# Mutants of a minibinder against a Pseudomonas DUF7683 domain-containing protein

The target was a DUF7683 domain-containing protein from Pseudomonas.

Target sequence: MTYEVYGIPANSDLAVFETDLPSTVNTETLASIMGWESEEDAFLDYRLTPEQISDIEHLATIELPKELALYLSCHA

Starting binder sequence: SEEEFHATKIQPGYLIRKAQEYIDETEVYDIPVVLLFIKKTQVVIRAYEKLHPKDQELKAEVLSKLKNLLFQLQQIIAAQ

A model of the two together, with the target as the first chain:
Amino acid sequence: MTYEVYGIPANSDLAVFETDLPSTVNTETLASIMGWESEEDAFLDYRLTPEQISDIEHLATIELPKELALYLSCHA
Amino acid sequence: SEEEFHATKIQPGYLIRKAQEYIDETEVYDIPVVLLFIKKTQVVIRAYEKLHPKDQELKAEVLSKLKNLLFQLQQIIAAQ
Repeated sequence: MTYEVYGIPANSDLAVFETDLPSTVNTETLASIMGWESEEDAFLDYRLTPEQISDIEHLATIELPKELALYLSCHA
Repeated sequence: SEEEFHATKIQPGYLIRKAQEYIDETEVYDIPVVLLFIKKTQVVIRAYEKLHPKDQELKAEVLSKLKNLLFQLQQIIAAQ
């Protein structure tokens, strides 16, 4: 199981940005950033706050397009 | 609040689209992938059933799509 970030522009319901996070970004490292209390929490899609975006950018050593509504999701 | 809950935890459109694309475009299903889609769909259905939105017709439509998706995914597992 890996994680991705996808982005939806304000005037759309379709993602225009998708990026896979490196395998070093996993459920354990994301749980504290996201405030997850159980494993089931990892299966929802989450709108990222600016603080969570910054944490993920540093953890993954990536830059995310902040003009989009960004979501964290697990995938196969 | 319910608006915050919607914004942070329930985004069914992306799941529905990605899972349906996988179902429609894959010739040989990878069972771990199908099982993950099943789990995600079940979790989203449970979360969405707890919502009390102003638009009850939209809620019913979204739940119907999610339940149809779940049925399709479970049929794939049953065919193994």

All structures and effects on binding described here were computed, and none was measured experimentally.

(1) R17Y/V33M was applied to the starting binder, in which R17 rested against target L14 and V33 against target A76. Predicted affinity was lower. M33 still touched A76, but Y17 found no steady partner. Losing the L14 contact may have mattered, although the mutations were not separated. The starting sequence remained the working design.

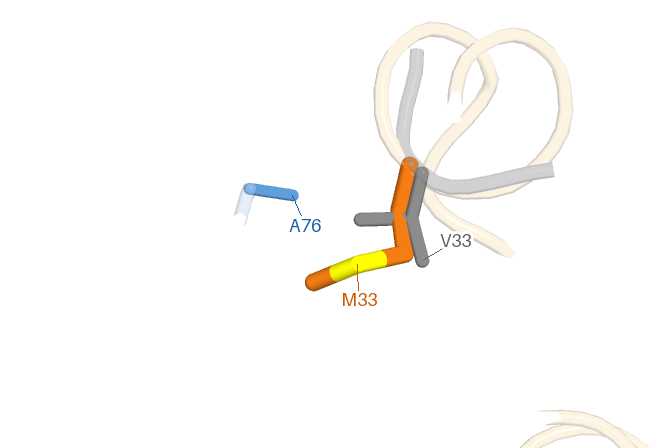
V33M beside target A76, with the old side chain in gray, the new one in orange and the target in blue. Dashes in these pictures mark polar contacts in a single prediction; the text goes by what most predictions agree on, which may be fewer bonds.

(2) L36F replaced a helix 2 leucine that lay against target F43, H75 and A76. The mutant was superior by the score and became the working design. F36 kept those partners and added target M1 and C74, while binder A47 gained contact with target L44. The broader aromatic side chain probably covered this patch more fully.

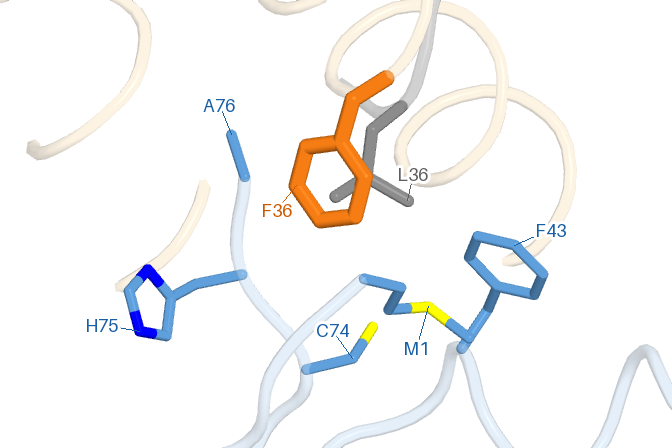
L36F among target M1, F43, C74, H75 and A76.

(3) K40R/V43L altered two helix 2 residues. K40 had formed a salt bridge with target D45, hydrogen-bonded to S73 and the C74 backbone, and leaned on F43 and C74; V43 had touched target E40, F43 and L44. Predicted binding was much weaker. R40 retained the lysine's partners, but both L43 and binder A47 lost touch with target L44. The larger side chains may have crowded a closely fitted region.

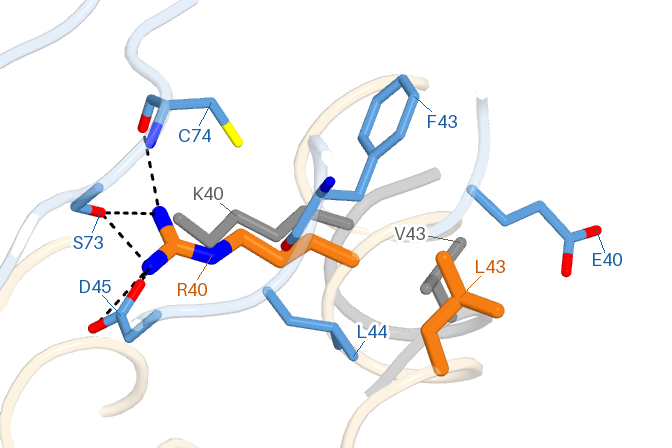
K40R/V43L with target E40, F43, L44, D45, S73 and C74.

(4) A7D/P12A changed helix 1, where A7 only grazed target Y71 and P12 had no steady target contact. The predicted effect was strongly positive, and both mutations were carried forward. D7 lay against Y71 and hydrogen-bonded to it, while binder K9 and I10 gained contacts with target D13. The new hydrogen bond, the removal of a helix-disrupting proline, or both could explain the gain.

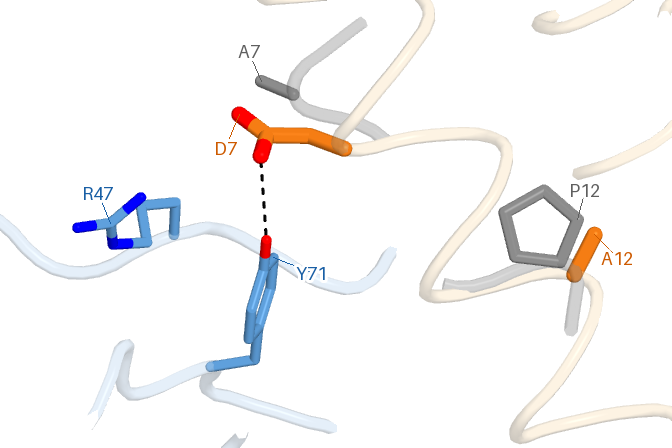
A7D/P12A with target R47 and Y71.

(5) I10W/V43A replaced I10, which touched target I8, D13 and Y71, and V43, which touched target E40, F43 and L44. Predicted affinity was far lower. W10 lost Y71, and A43 merely brushed F43 and L44. Binder K39 also lost its salt bridge to target E40, and binder K40 its hydrogen bond to target S73. Excess bulk at position 10 or too little at 43 may have loosened the fit.

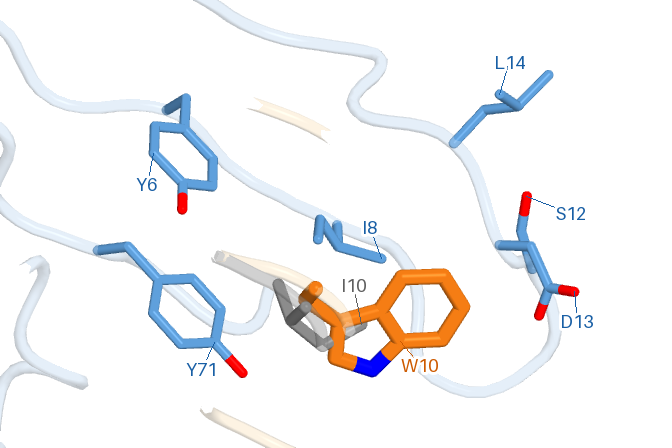
I10W near target Y6, I8, D13 and Y71.

(6) I10P/F36W exchanged the same isoleucine along with F36, then in contact with target F43, C74, H75 and A76. This mutant was far inferior by the score. W36 kept those partners, but P10 touched only target I8, and binder D7 traded target Y71 for a salt bridge with target R47. Proline lacks a backbone amide hydrogen and plausibly distorted helix 1, though the tryptophan may have contributed.

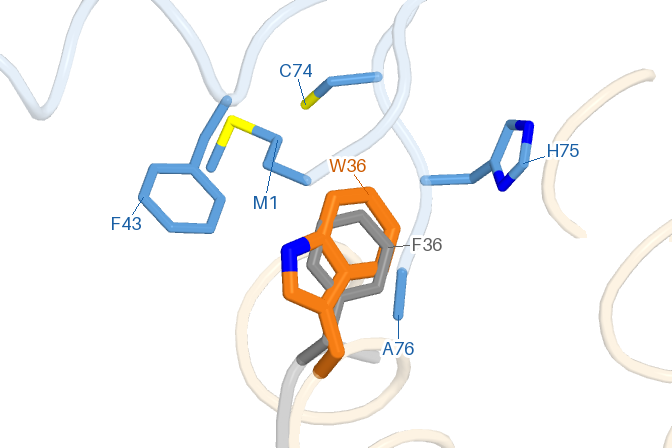
F36W with target M1, F43, C74, H75 and A76.

(7) F36W/K39I combined that tryptophan with replacement of K39, which formed a salt bridge with target E40 and, like F36, touched target F43. The pair was expected to reduce affinity. I39 kept F43 but could not form the salt bridge, and W36 lost F43. Either the missing charge or a poorer fit of the larger ring could have been responsible.

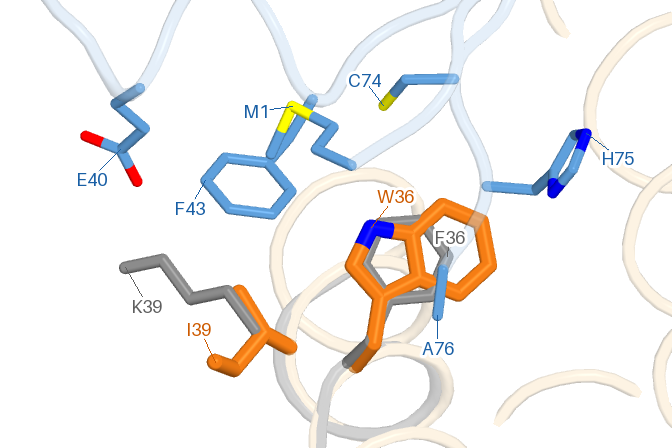
F36W/K39I near target E40, F43, C74, H75 and A76.

(8) D7G/F36N removed the aspartate bonded to target Y71 and the ring lying across target F43 and C74 to A76. The predicted effect was negative. G7 made no lasting contact, and N36 reached only H75 and A76. Both helices gave up interactions, so the cost may have been shared.

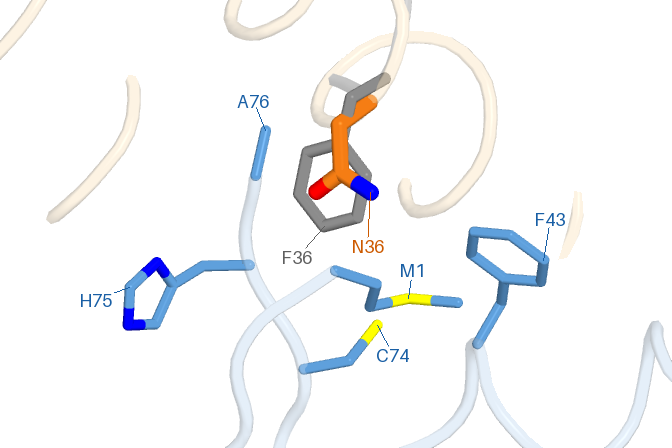
F36N shown against target M1, F43, C74, H75 and A76.

(9) K18N/F36W changed K18, the helix 1 salt-bridge partner of target E18, and again enlarged the ring beside target F43. Predicted binding was weaker. N18 had no steady partner, whereas W36 preserved the phenylalanine's contacts. The lost charge pair offered the simplest explanation, but tryptophan was never tested alone.

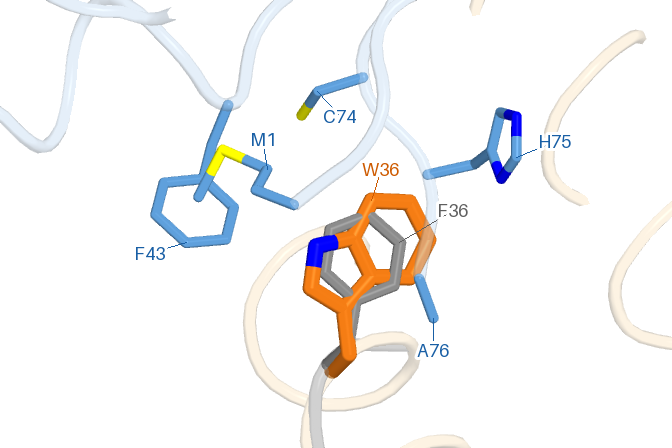
F36W alongside target M1, F43, C74, H75 and A76.

(10) I10R/Y14L altered successive turns of helix 1. I10 had touched target I8, D13 and Y71; Y14 had hydrogen-bonded to target E4 and E18 and also rested on Y6 and A15. Predicted affinity was much lower. R10 hydrogen-bonded to target Y6 but lost D13, L14 retained only Y6, and binder K9 lost its salt bridge to D13. Leucine's inability to hydrogen-bond with the glutamates was a likely contributor.

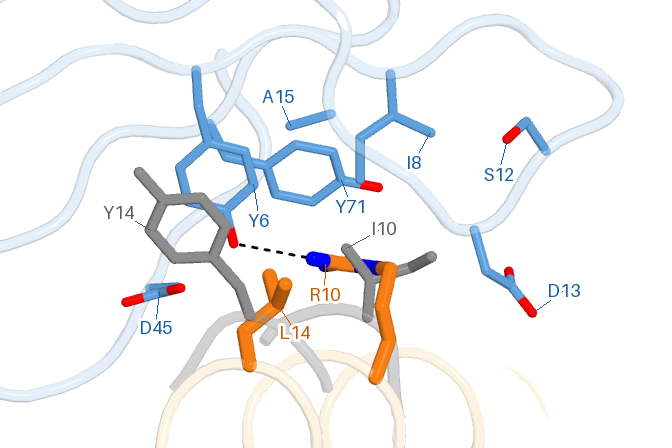
I10R/Y14L with target Y6, I8, D13, A15 and Y71.

(11) F36S/A47R replaced the ring covering target F43 and C74 to A76, together with an alanine touching target L44. The mutant was inferior by the score. R47 still met L44, but S36 only skimmed A76, suggesting that serine left the patch largely uncovered.

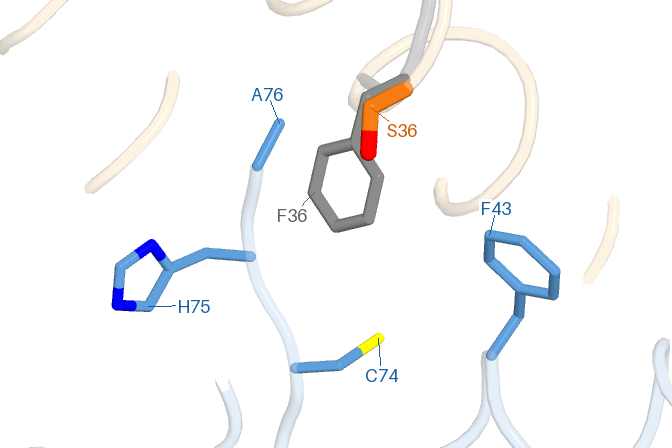
F36S with target F43, C74, H75 and A76.

(12) V33E put a charge in place of the helix 2 valine that touched target A76. Predicted affinity was essentially unchanged, and valine was retained. E33 made the same contact, perhaps because this position lay near the edge of the interface, where a carboxylate could stay solvated.

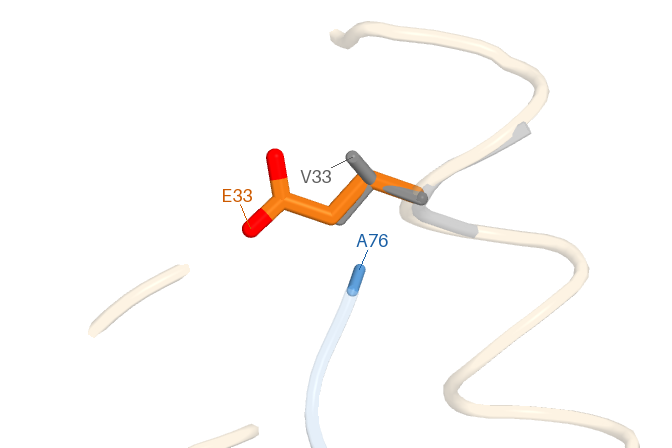
V33E next to target A76.

(13) K9Y/F36M replaced the lysine paired with target D13 and the phenylalanine on target F43 and C74 to A76. The predicted effect was roughly neutral, and neither mutation was kept. Y9 lay against D13 and hydrogen-bonded to it, while M36 touched target M1, F43, H75 and A76. Flexible, nonpolar methionine seemed a workable substitute for the ring, although the two mutations could have offset each other.

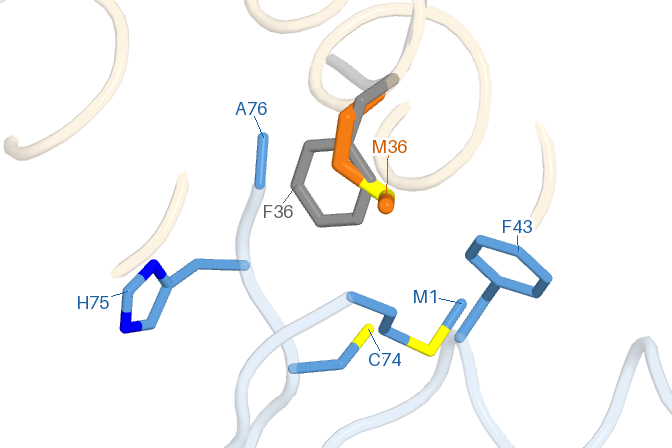
F36M among target M1, F43, C74, H75 and A76.

(14) F36D changed only the residue covering target F43, C74, H75 and A76. Predicted binding was far weaker. D36 hydrogen-bonded to the A76 backbone but lost F43 and C74; binder V33 lost A76, and binder R46 lost its salt bridge to target E40. A short, charged side chain probably suited this patch poorly, with the new hydrogen bond insufficient to replace nonpolar packing.

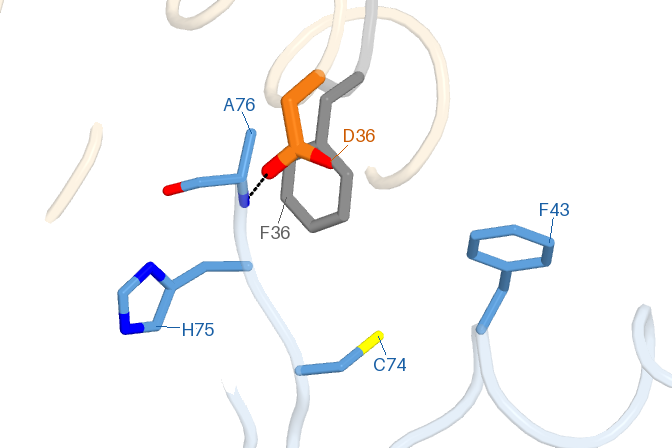
F36D with target F43, C74, H75 and A76.

(15) Y14R replaced the tyrosine that hydrogen-bonded to target E4 and E18 and lay on Y6 and A15. The mutant was about equal by the score, so tyrosine stayed. R14 formed salt bridges with both glutamates and kept Y6, but lost A15, while binder K40 lost its hydrogen bonds to target S73 and C74. These gains and losses may have balanced.

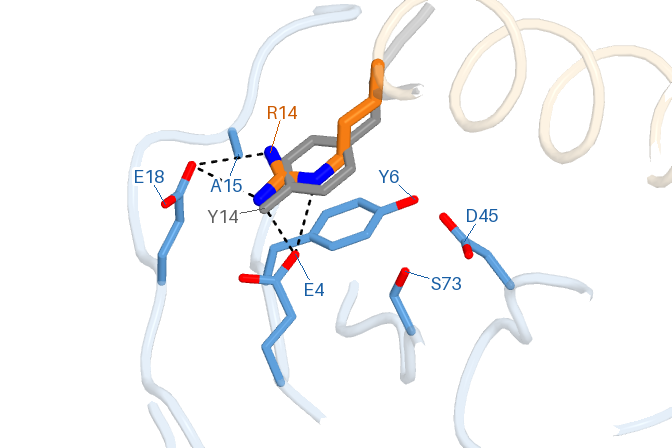
Y14R near target E4, Y6, A15 and E18.

(16) Q11G/Y48M changed Q11 in helix 1, which touched target D45 and hydrogen-bonded to its backbone, and Y48 in helix 2, which had no steady target contact. The pair was expected to enhance affinity and entered the working design. G11 only grazed target Y6 and D45, and M48 made no lasting contact. Elsewhere, binder I10, F36 and K40 picked up target Y6, M1 and F43, respectively. The mutated residues' own contacts did not explain the gain; removing bulk may have let their neighbors settle closer.

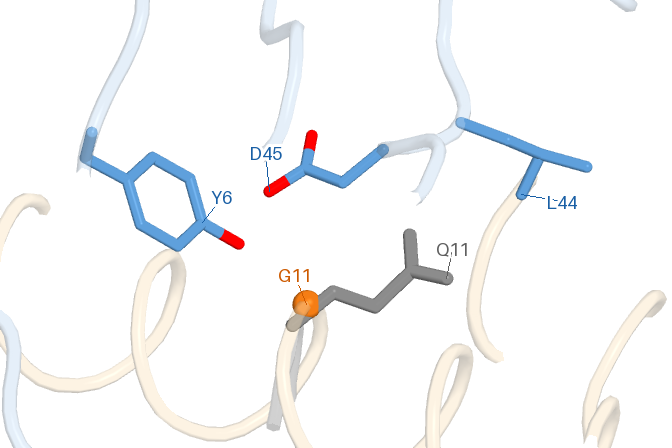
Q11G with target Y6, L44 and D45.

The best design overall carried A7D/Q11G/P12A/L36F/Y48M. Its predicted affinity was far higher than that of the starting binder, and its interface was modelled with confidence.

Final binder sequence: SEEEFHDTKIGAGYLIRKAQEYIDETEVYDIPVVLFFIKKTQVVIRAMEKLHPKDQELKAEVLSKLKNLLFQLQQIIAAQ

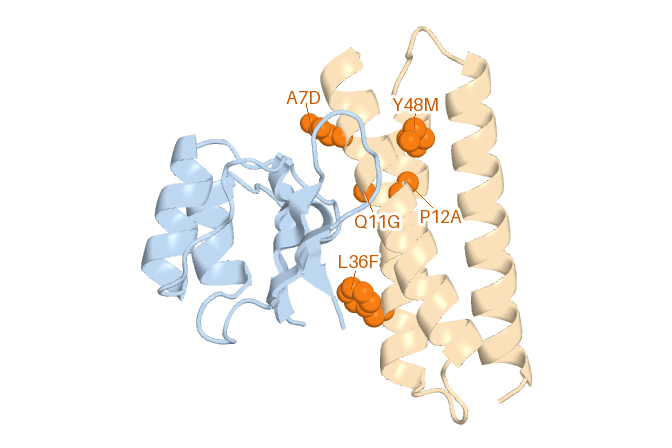
The final complex, with the target in pale blue, the binder in pale orange and side chains that differ from the start as orange spheres.

On binder helix 2, the predictions favored a large nonpolar residue at position 36, covering target M1, F43 and C74 to A76. Phenylalanine had the clearest support, with methionine a possible alternative. Nearby, they favored K40 against target D45, S73 and C74, and a medium-sized V43 against target F43 and L44. Binder R46 paired with target E40, while position 33 tolerated a charge.

On helix 1, they favored D7 bonded to target Y71, I10 against target I8 and Y71, and partners for target E4 and E18: tyrosine or arginine at position 14, supported by K18. Glycine at 11 and alanine at 12 were favored too, though, like D7 and M48, only as parts of paired mutations.

The predictions argued most directly against aspartate at position 36. Paired mutants also counted against small polar residues or tryptophan there, proline within helix 1, a bulky or charged residue at 10, resizing positions 40 and 43, and removing polar groups that met the target's glutamates.